Scientist: The target is UPF0225 protein A3750_17175, from Gammaproteobacteria: MQSDLCPCGSNTLYSKCCGPIHLGAADAETAEALMRSRYCAFVKMDSGYLIRSWHESTRPSKLTLDATNWIGLKIKSTHKGLPADLEGWVEFVARYKIDGRAHRLKENSYFKKENGTWFYVSAVES

The starting design is a 91-residue minibinder: DDDDDDDEEAIRLMRRIFRNQDELERFEALYRRRNGDDDDEDAVRRALRAAFDAAMRRRYPGTRAEELFRRLYPYLVRFANGEFKFPLANF

Backbone model:
């Protein structure tokens, strides 16, 4: 039961949260939804989705995934990124473990909406 | 505690410079090309500085990086030795 919850911390099932977005059955309607879906894609090692959701201006020439143990995500704030916006910012804290020790990653991610689709661009200064 | 805050800041800075595996591989390749297997502290520092400067020019052209290199040097050494790890994920 609890293992079926979406890793993004929405407290809903993966199959009703990020799963449909990963399958292409639904779109991320907000920058926050895209950010959550990308977090889950890193958890699930879905490189295809990560490439598809990356803005071409910043997309790496190759993507080799590491095995970082992501253990939690919390959205701290958003600026714009609503369905009618063309840009969005999502500030978050993600927790991960390395060598048995928990760490925090705090970043502010920038997103752009082009032709009705949200894309990850880069981390930016808050 | 204070050590965790320093590590968090160093990781934030490293991730801004080395934003994906390709950039880490370029850094490591430049470091190895200049240092080989040399254990001389001065040689290691020069090789790490050269690789760091190349990464900075690629990502942040025109930025003076002496103070940043000094702050990150312990982490760069540990990274080169396989003793420091940080995540590459970009959400």
């Amino acid at each position: 039961m609890q293992s079926d919850l979406c890793p993004c911390g929405s407290n809903t099932l993966y199959s009703k949260c990020c799963g449909p977005i990963h399958l292409g059955a639904a779109d991320a309607e907000t920058a926050e939804a895209l950010m959550r879906s990308r977090y889950c894609a890193f958890v699930k090692m879905d490189s295809g989705y990560l490439i598809r959701s990356w803005h071409e201006s910043t997309r790496p020439s190759k993507l080799t995934l590491d095995a970082t143990n992501w253990i939690g995500l919390k959205i701290k704030s958003t600026h714009k990124g609503l369905p009618a916006d063309l840009e969005g910012w999502v500030e978050f804290v993600a927790r991960y473990k390395i060598d048995g020790r928990a760490h925090r990653l705090k970043e502010n991610s920038y997103f752009k909406k082009e032709n009705g689709t949200w894309f990850y661009v880069s981390a930016v200064e808050s | 505690d204070d050590d965790d805050d320093d590590d968090e800041e160093a990781i934030r800075l490293m991730r801004r410079i080395f934003r994906n595996q390709d950039e880490l591989e370029r850094f490591e390749a430049l470091y190895r090309r200049r240092n080989g297997d040399d254990d001389d502290e001065d040689a290691v520092r020069r090789a790490l500085r050269a690789a760091f400067d190349a990464a900075m020019r690629r990502r942040y052209p025109g930025t003076r990086a002496e103070e940043l290199f000094r702050r990150l040097y312990p982490y760069l050494v540990r990274f080169a030795n396989g003793e420091f790890k940080f995540p590459l994920a970009n959400f």

What does the site look like?

Colleague: The target offers a hydrophobic patch including Met35, Tyr39, Phe42, Trp70 and Phe92, which meets the binder's C-terminal loop. The binder's first helix faces target Arg104, Leu105, Glu107 and Glu125, and its second meets the target loop from Pro60 to Thr64. All the structures and binding outcomes we discuss are computed, not measured.

Scientist: In the first helix, binder Arg15 lies against target Leu105 and forms a salt bridge with Glu107. What does R15G do?

Colleague: Predicted affinity decreases, and the mutant cannot be placed reliably. Glycine probably costs both the charge pair and some helix stability.

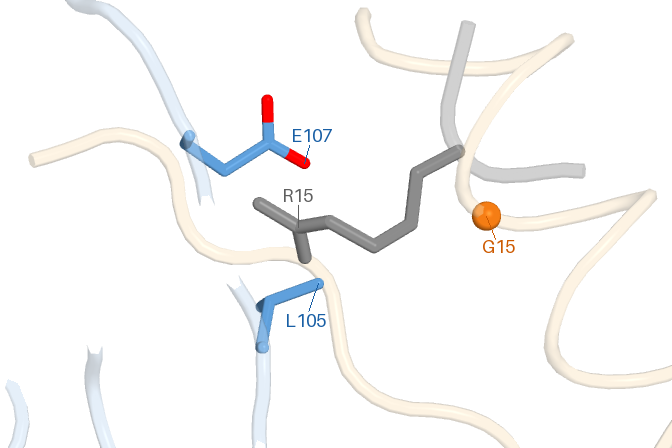
R15G beside target Leu105 and Glu107, with the old side chain gray, the new residue orange and target residues blue. Here and below, any dashes link polar atoms that lie close in one sampled model; the text counts only contacts that most of the models share.

Scientist: Binder Ile11 grazes target Tyr96, and binder Asp22 hydrogen-bonds to target Ser61. What about I11E/D22E?

Colleague: The modelled interaction is about the same, so the starting design remains the current lead. Glu11 hydrogen-bonds to Tyr96, and Glu22 adds contacts with target Pro60 and Ser61, without evident net benefit.

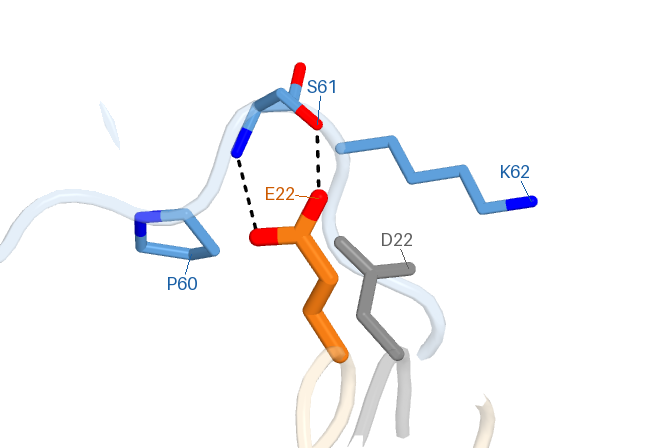
D22E beside target Pro60, Ser61 and Lys62.

Scientist: And L30E? Leu30, in the second helix, has no consistent target contact.

Colleague: The predicted effect is positive, making this the current lead. Glu30 has no consistent partner either, so contacts don't explain the gain.

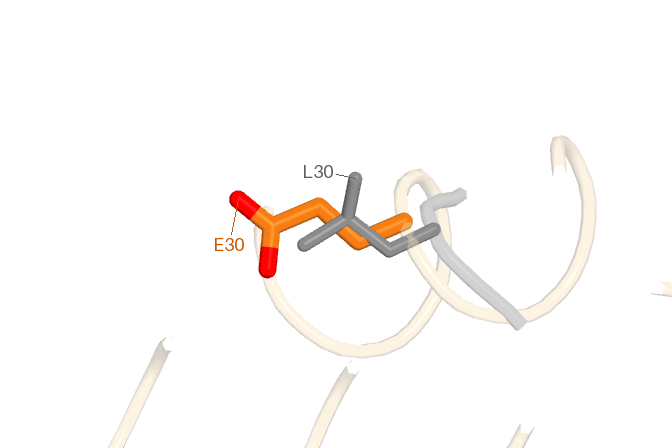
L30E, with no target residue close enough to draw.

Scientist: Binder Arg64, in the fourth helix, also lacks a lasting contact. What happens with R64E?

Colleague: Predicted affinity increases greatly, and the substitution is carried forward. Glu64 finds no lasting partner, but binder Arg12, Arg15 and Arg19 gain packing against target Lys106, Glu107 and Thr58 respectively, while binder Lys85 loses its contacts. The charge reversal may act indirectly on the fold or pose.

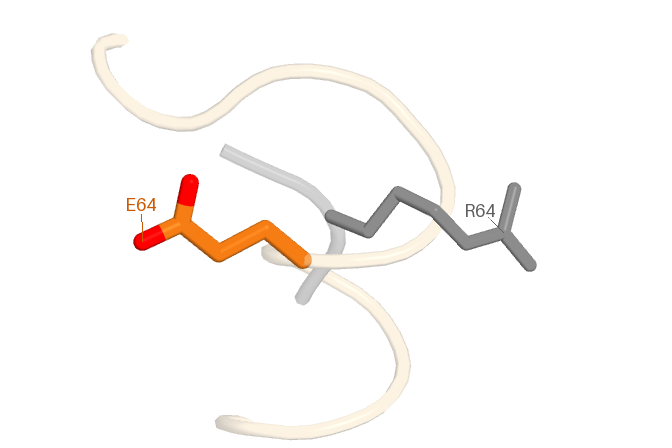
R64E, with the old binder laid onto the new pose and no target residue near enough to show.

Scientist: Binder Glu8 forms a salt bridge with target Arg104, while binder Asp22 meets target Pro60 and Ser61. How does E8D/D22E fare?

Colleague: The modelled interaction gets much weaker. Asp8 only brushes target His103 and Arg104, and Glu22 keeps the hydrogen bonds but loses the packing. Since D22E appeared in a neutral pair, shorter reach at position 8 is the likelier cause, though it isn't isolated.

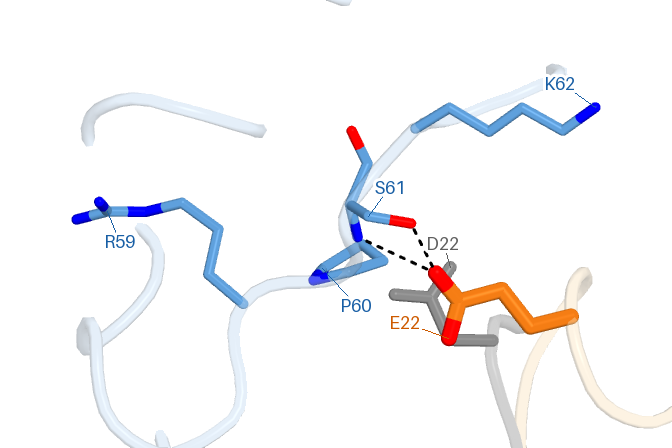
D22E beside target Arg59, Pro60, Ser61 and Lys62.

Scientist: In the binder's terminal loop, Leu88 touches target Asp66 and bonds to it through the backbone, while Ala89 rests on target Phe42 and Trp70. What about L88R/A89Y?

Colleague: The predicted effect is strongly negative. Arg88 retains only the backbone bond, Tyr89 adds target Leu105, and binder Pro87 leaves Trp70. Extra bulk may displace the loop, but either substitution could be responsible.

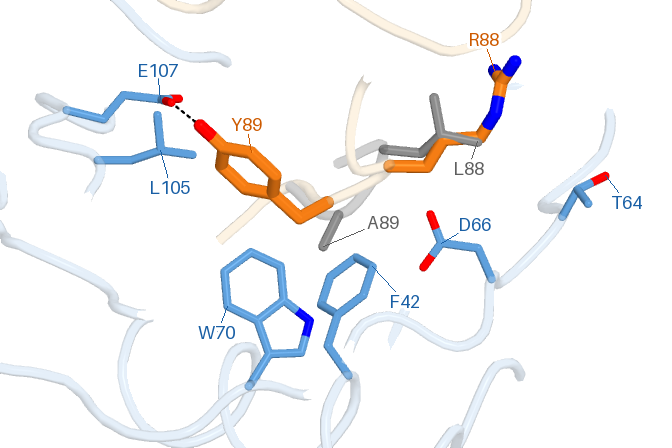
L88R/A89Y among target Phe42, Thr64, Asp66, Trp70, Leu105 and Glu107.

Scientist: Neither Asp7 nor Lys85 of the current lead holds a target contact. What does D7E/K85P do?

Colleague: The modelled interaction gets stronger, and both join the current lead. Glu7 remains unpartnered, while Pro85 makes a backbone hydrogen bond to target Tyr96 and sits against Ile98 and His103. Proline may preorganize the loop, although the two contributions can't be separated.

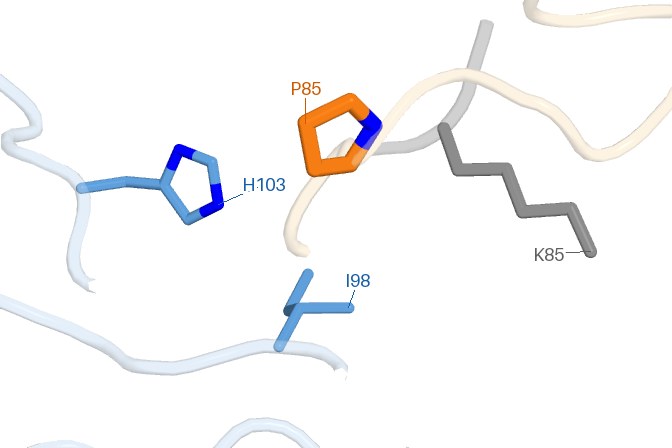
K85P beside target Ile98 and His103.

Scientist: Binder Glu30 has no regular target partner. What about E30D?

Colleague: Predicted affinity decreases sharply. Asp30 has none either, but binder Arg16 and Arg19 lose packing along target Ser122 to Val124. The charge is unchanged, so aspartate's poorer helix propensity may be the reason.

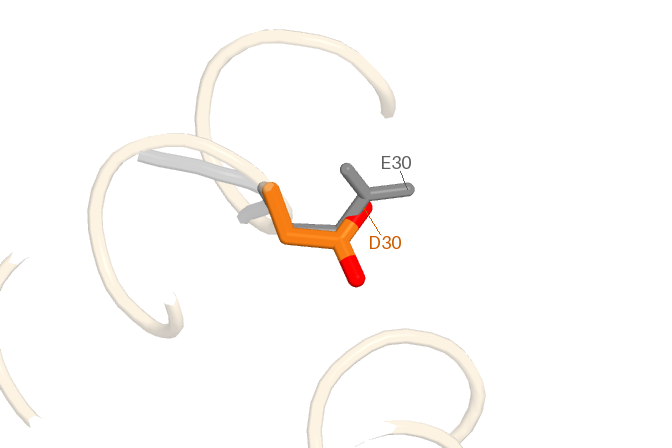
E30D, with the old binder laid onto the new pose and no target residue within drawing range.

Scientist: And A89F alone, where alanine touches target Phe42 and Trp70?

Colleague: It has a large negative predicted effect. Phe89 adds target Leu105 and Glu107, but binder Pro85 loses its backbone bond and its contact with target His103. As with tyrosine, a big ring seems to disturb the surrounding loop.

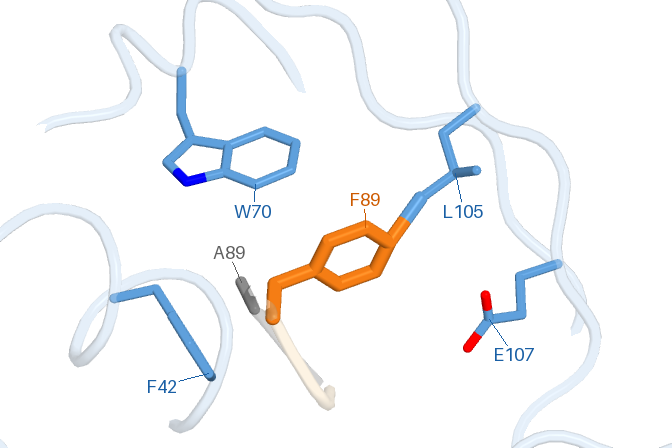
A89F among target Phe42, Trp70, Leu105 and Glu107.

Scientist: Binder Gln21 hydrogen-bonds to the backbone of target Thr64, and binder Asn90 contacts target Arg38, Trp54 and Tyr120. What comes of Q21E/N90K?

Colleague: Predicted affinity is essentially unchanged, and neither is kept. Glu21 adds a hydrogen bond to Thr64. Lys90 preserves the backbone bond to Arg38 and the packing on both rings, suggesting some side-chain tolerance there.

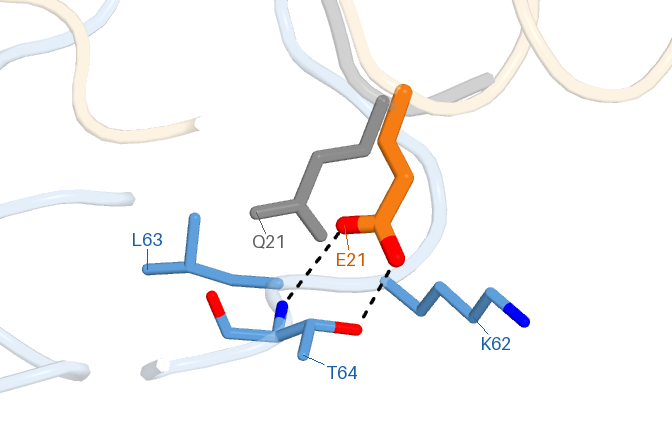
Q21E beside target Lys62, Leu63 and Thr64.

Scientist: Binder Arg16 lies along target Ala123, Val124 and Glu125, pairing with that glutamate's charge. What about R16F/Q21E, which also changes the glutamine at target Thr64?

Colleague: The modelled interaction becomes far weaker. Phe16 keeps the packing without the salt bridge, and Glu21 bonds as it did in the neutral pair. That points to the lost charge pair, without proving it.

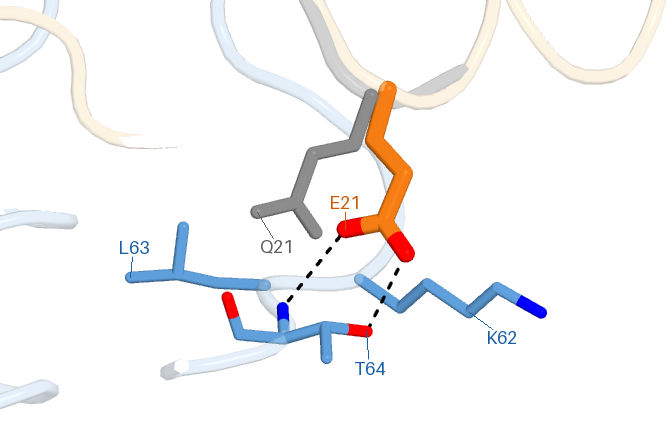
Q21E with target Lys62, Leu63 and Thr64.

Scientist: How about R15Y, replacing the arginine that lies on target Leu105 and pairs with Glu107?

Colleague: Predicted affinity decreases steeply. Tyr15 touches both residues but cannot form the salt bridge. Together with the glycine mutant, this suggests that the positive charge matters.

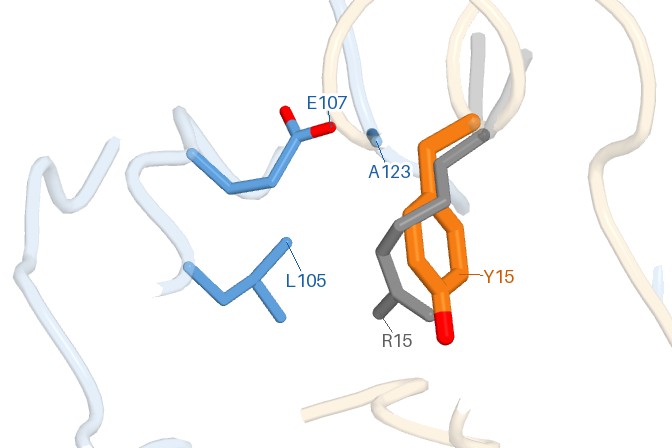
R15Y beside target Leu105, Glu107 and Ala123.

Scientist: Binder Pro87 rests on target Trp70 and Tyr96, and binder Arg16 pairs with target Glu125. What does R16Y/P87V do?

Colleague: The predicted effect is strongly negative. Tyr16 trades the salt bridge for hydrogen bonds to the backbone of target Val124 and Glu125. Val87 still touches both rings, but binder Leu88 leaves target Asp66. Lost charge, altered loop shape or both could explain it.

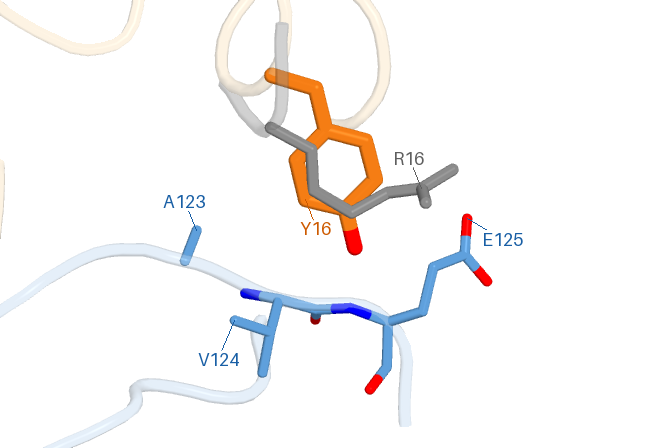
R16Y beside target Ala123, Val124 and Glu125.

Scientist: Between the first two helices, binder Asn20 hydrogen-bonds to the backbone of target Thr58 and touches Pro60. And N20H?

Colleague: The modelled interaction gets much weaker. His20 touches target Trp54 and Pro60 but loses the hydrogen bond. Asparagine's compact amide probably suits that backbone better than a ring does.

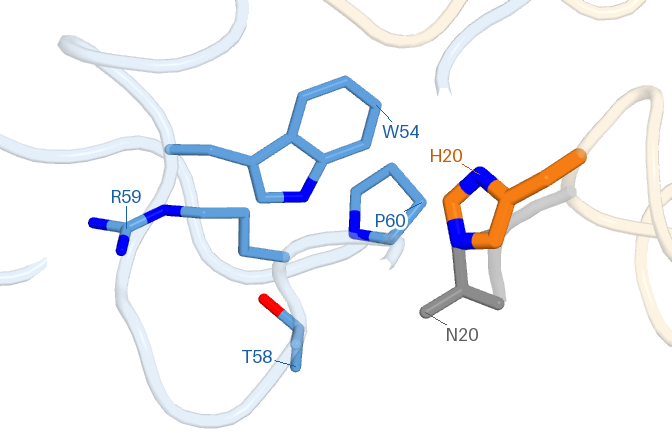
N20H among target Trp54, Thr58, Arg59 and Pro60.

Scientist: Binder Glu25 forms a salt bridge with target Lys62, and binder Phe91 nestles in the hydrophobic patch. What about E25T/F91W?

Colleague: Predicted affinity decreases. Thr25 has no lasting contact, while Trp91 keeps most of the patch, exchanging target Ala94 for Leu105. Either the missing salt bridge or the larger ring could account for it.

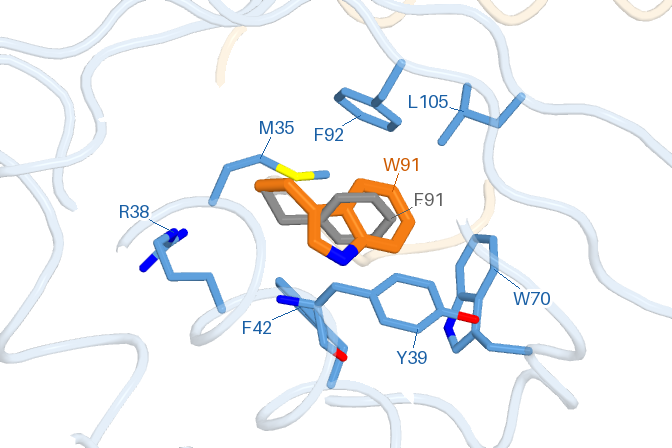
F91W among target Met35, Arg38, Tyr39, Phe42, Trp70, Phe92 and Leu105.

Scientist: Binder Phe86 only skims target Asp66 and Ile98, while binder Pro87 sits on target Trp70 and Tyr96. How does F86Y/P87L fare?

Colleague: The predicted effect is large and negative. The pose is too uncertain to read contacts from, so lost proline rigidity is only a possible explanation.

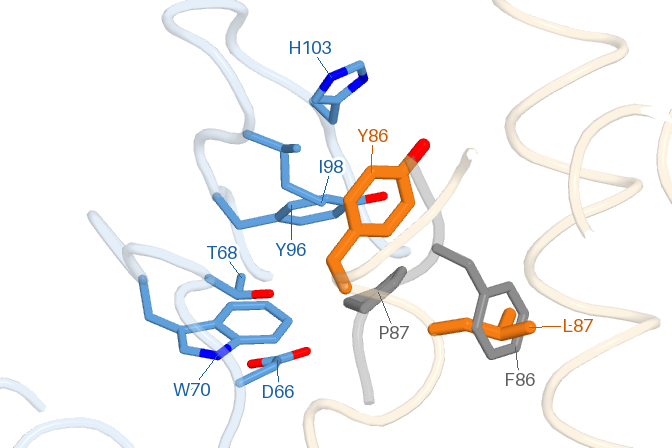
F86Y/P87L laid onto the earlier design's pose, with target Asp66, Thr68, Trp70, Tyr96, Ile98 and His103.

Scientist: And P87M alone, at those same two target rings?

Colleague: Predicted affinity decreases greatly. Met87 holds no consistent contact, and binder Pro85 and Leu88 lose their backbone bonds to the target. Proline probably shapes the loop for its neighbours, which also fits the valine and leucine mutants.

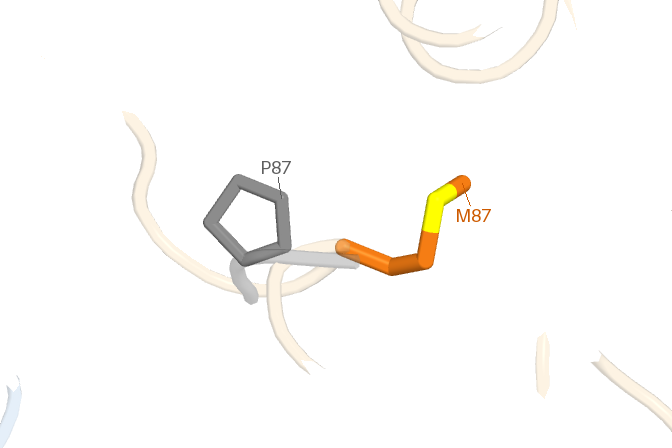
P87M, with the old binder laid onto the new pose and no target residue close enough to draw.

Scientist: Which design comes out best overall?

Colleague: The one carrying D7E/L30E/R64E/K85P, with a confidently modelled interface and much higher predicted affinity than the start: DDDDDDEEEAIRLMRRIFRNQDELERFEAEYRRRNGDDDDEDAVRRALRAAFDAAMRRRYPGTEAEELFRRLYPYLVRFANGEFPFPLANF

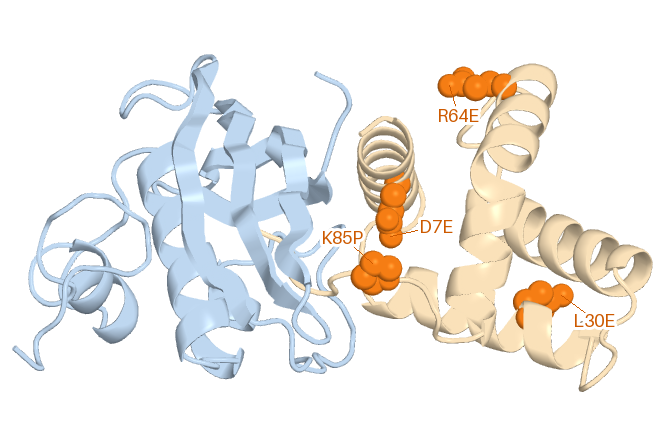
The final complex, with the target pale blue, the binder pale orange and side chains that differ from the start as orange spheres.

Scientist: So what does this target want from a binder?

Colleague: The predictions favor a well-shaped terminal loop, with Phe91 in the hydrophobic patch, a small Ala89, a rigid Pro87 and possibly Pro85. They favor complementary charges along the first helix: binder Arg15 and Arg16 for target Glu107 and Glu125, and probably the reach of binder Glu8 for target Arg104. Polar binder residues Asn20, Gln21, Asp22 and Glu25 suit the target loop from Thr58 to Thr64. Away from the interface, glutamate is favored at binder positions 30 and 64.

They argue against aromatic rings at binder positions 15, 16, 20 and 89, shortening Glu30 to aspartate, and replacing Pro87. Extra packing does not seem to repay a lost salt bridge or backbone hydrogen bond here.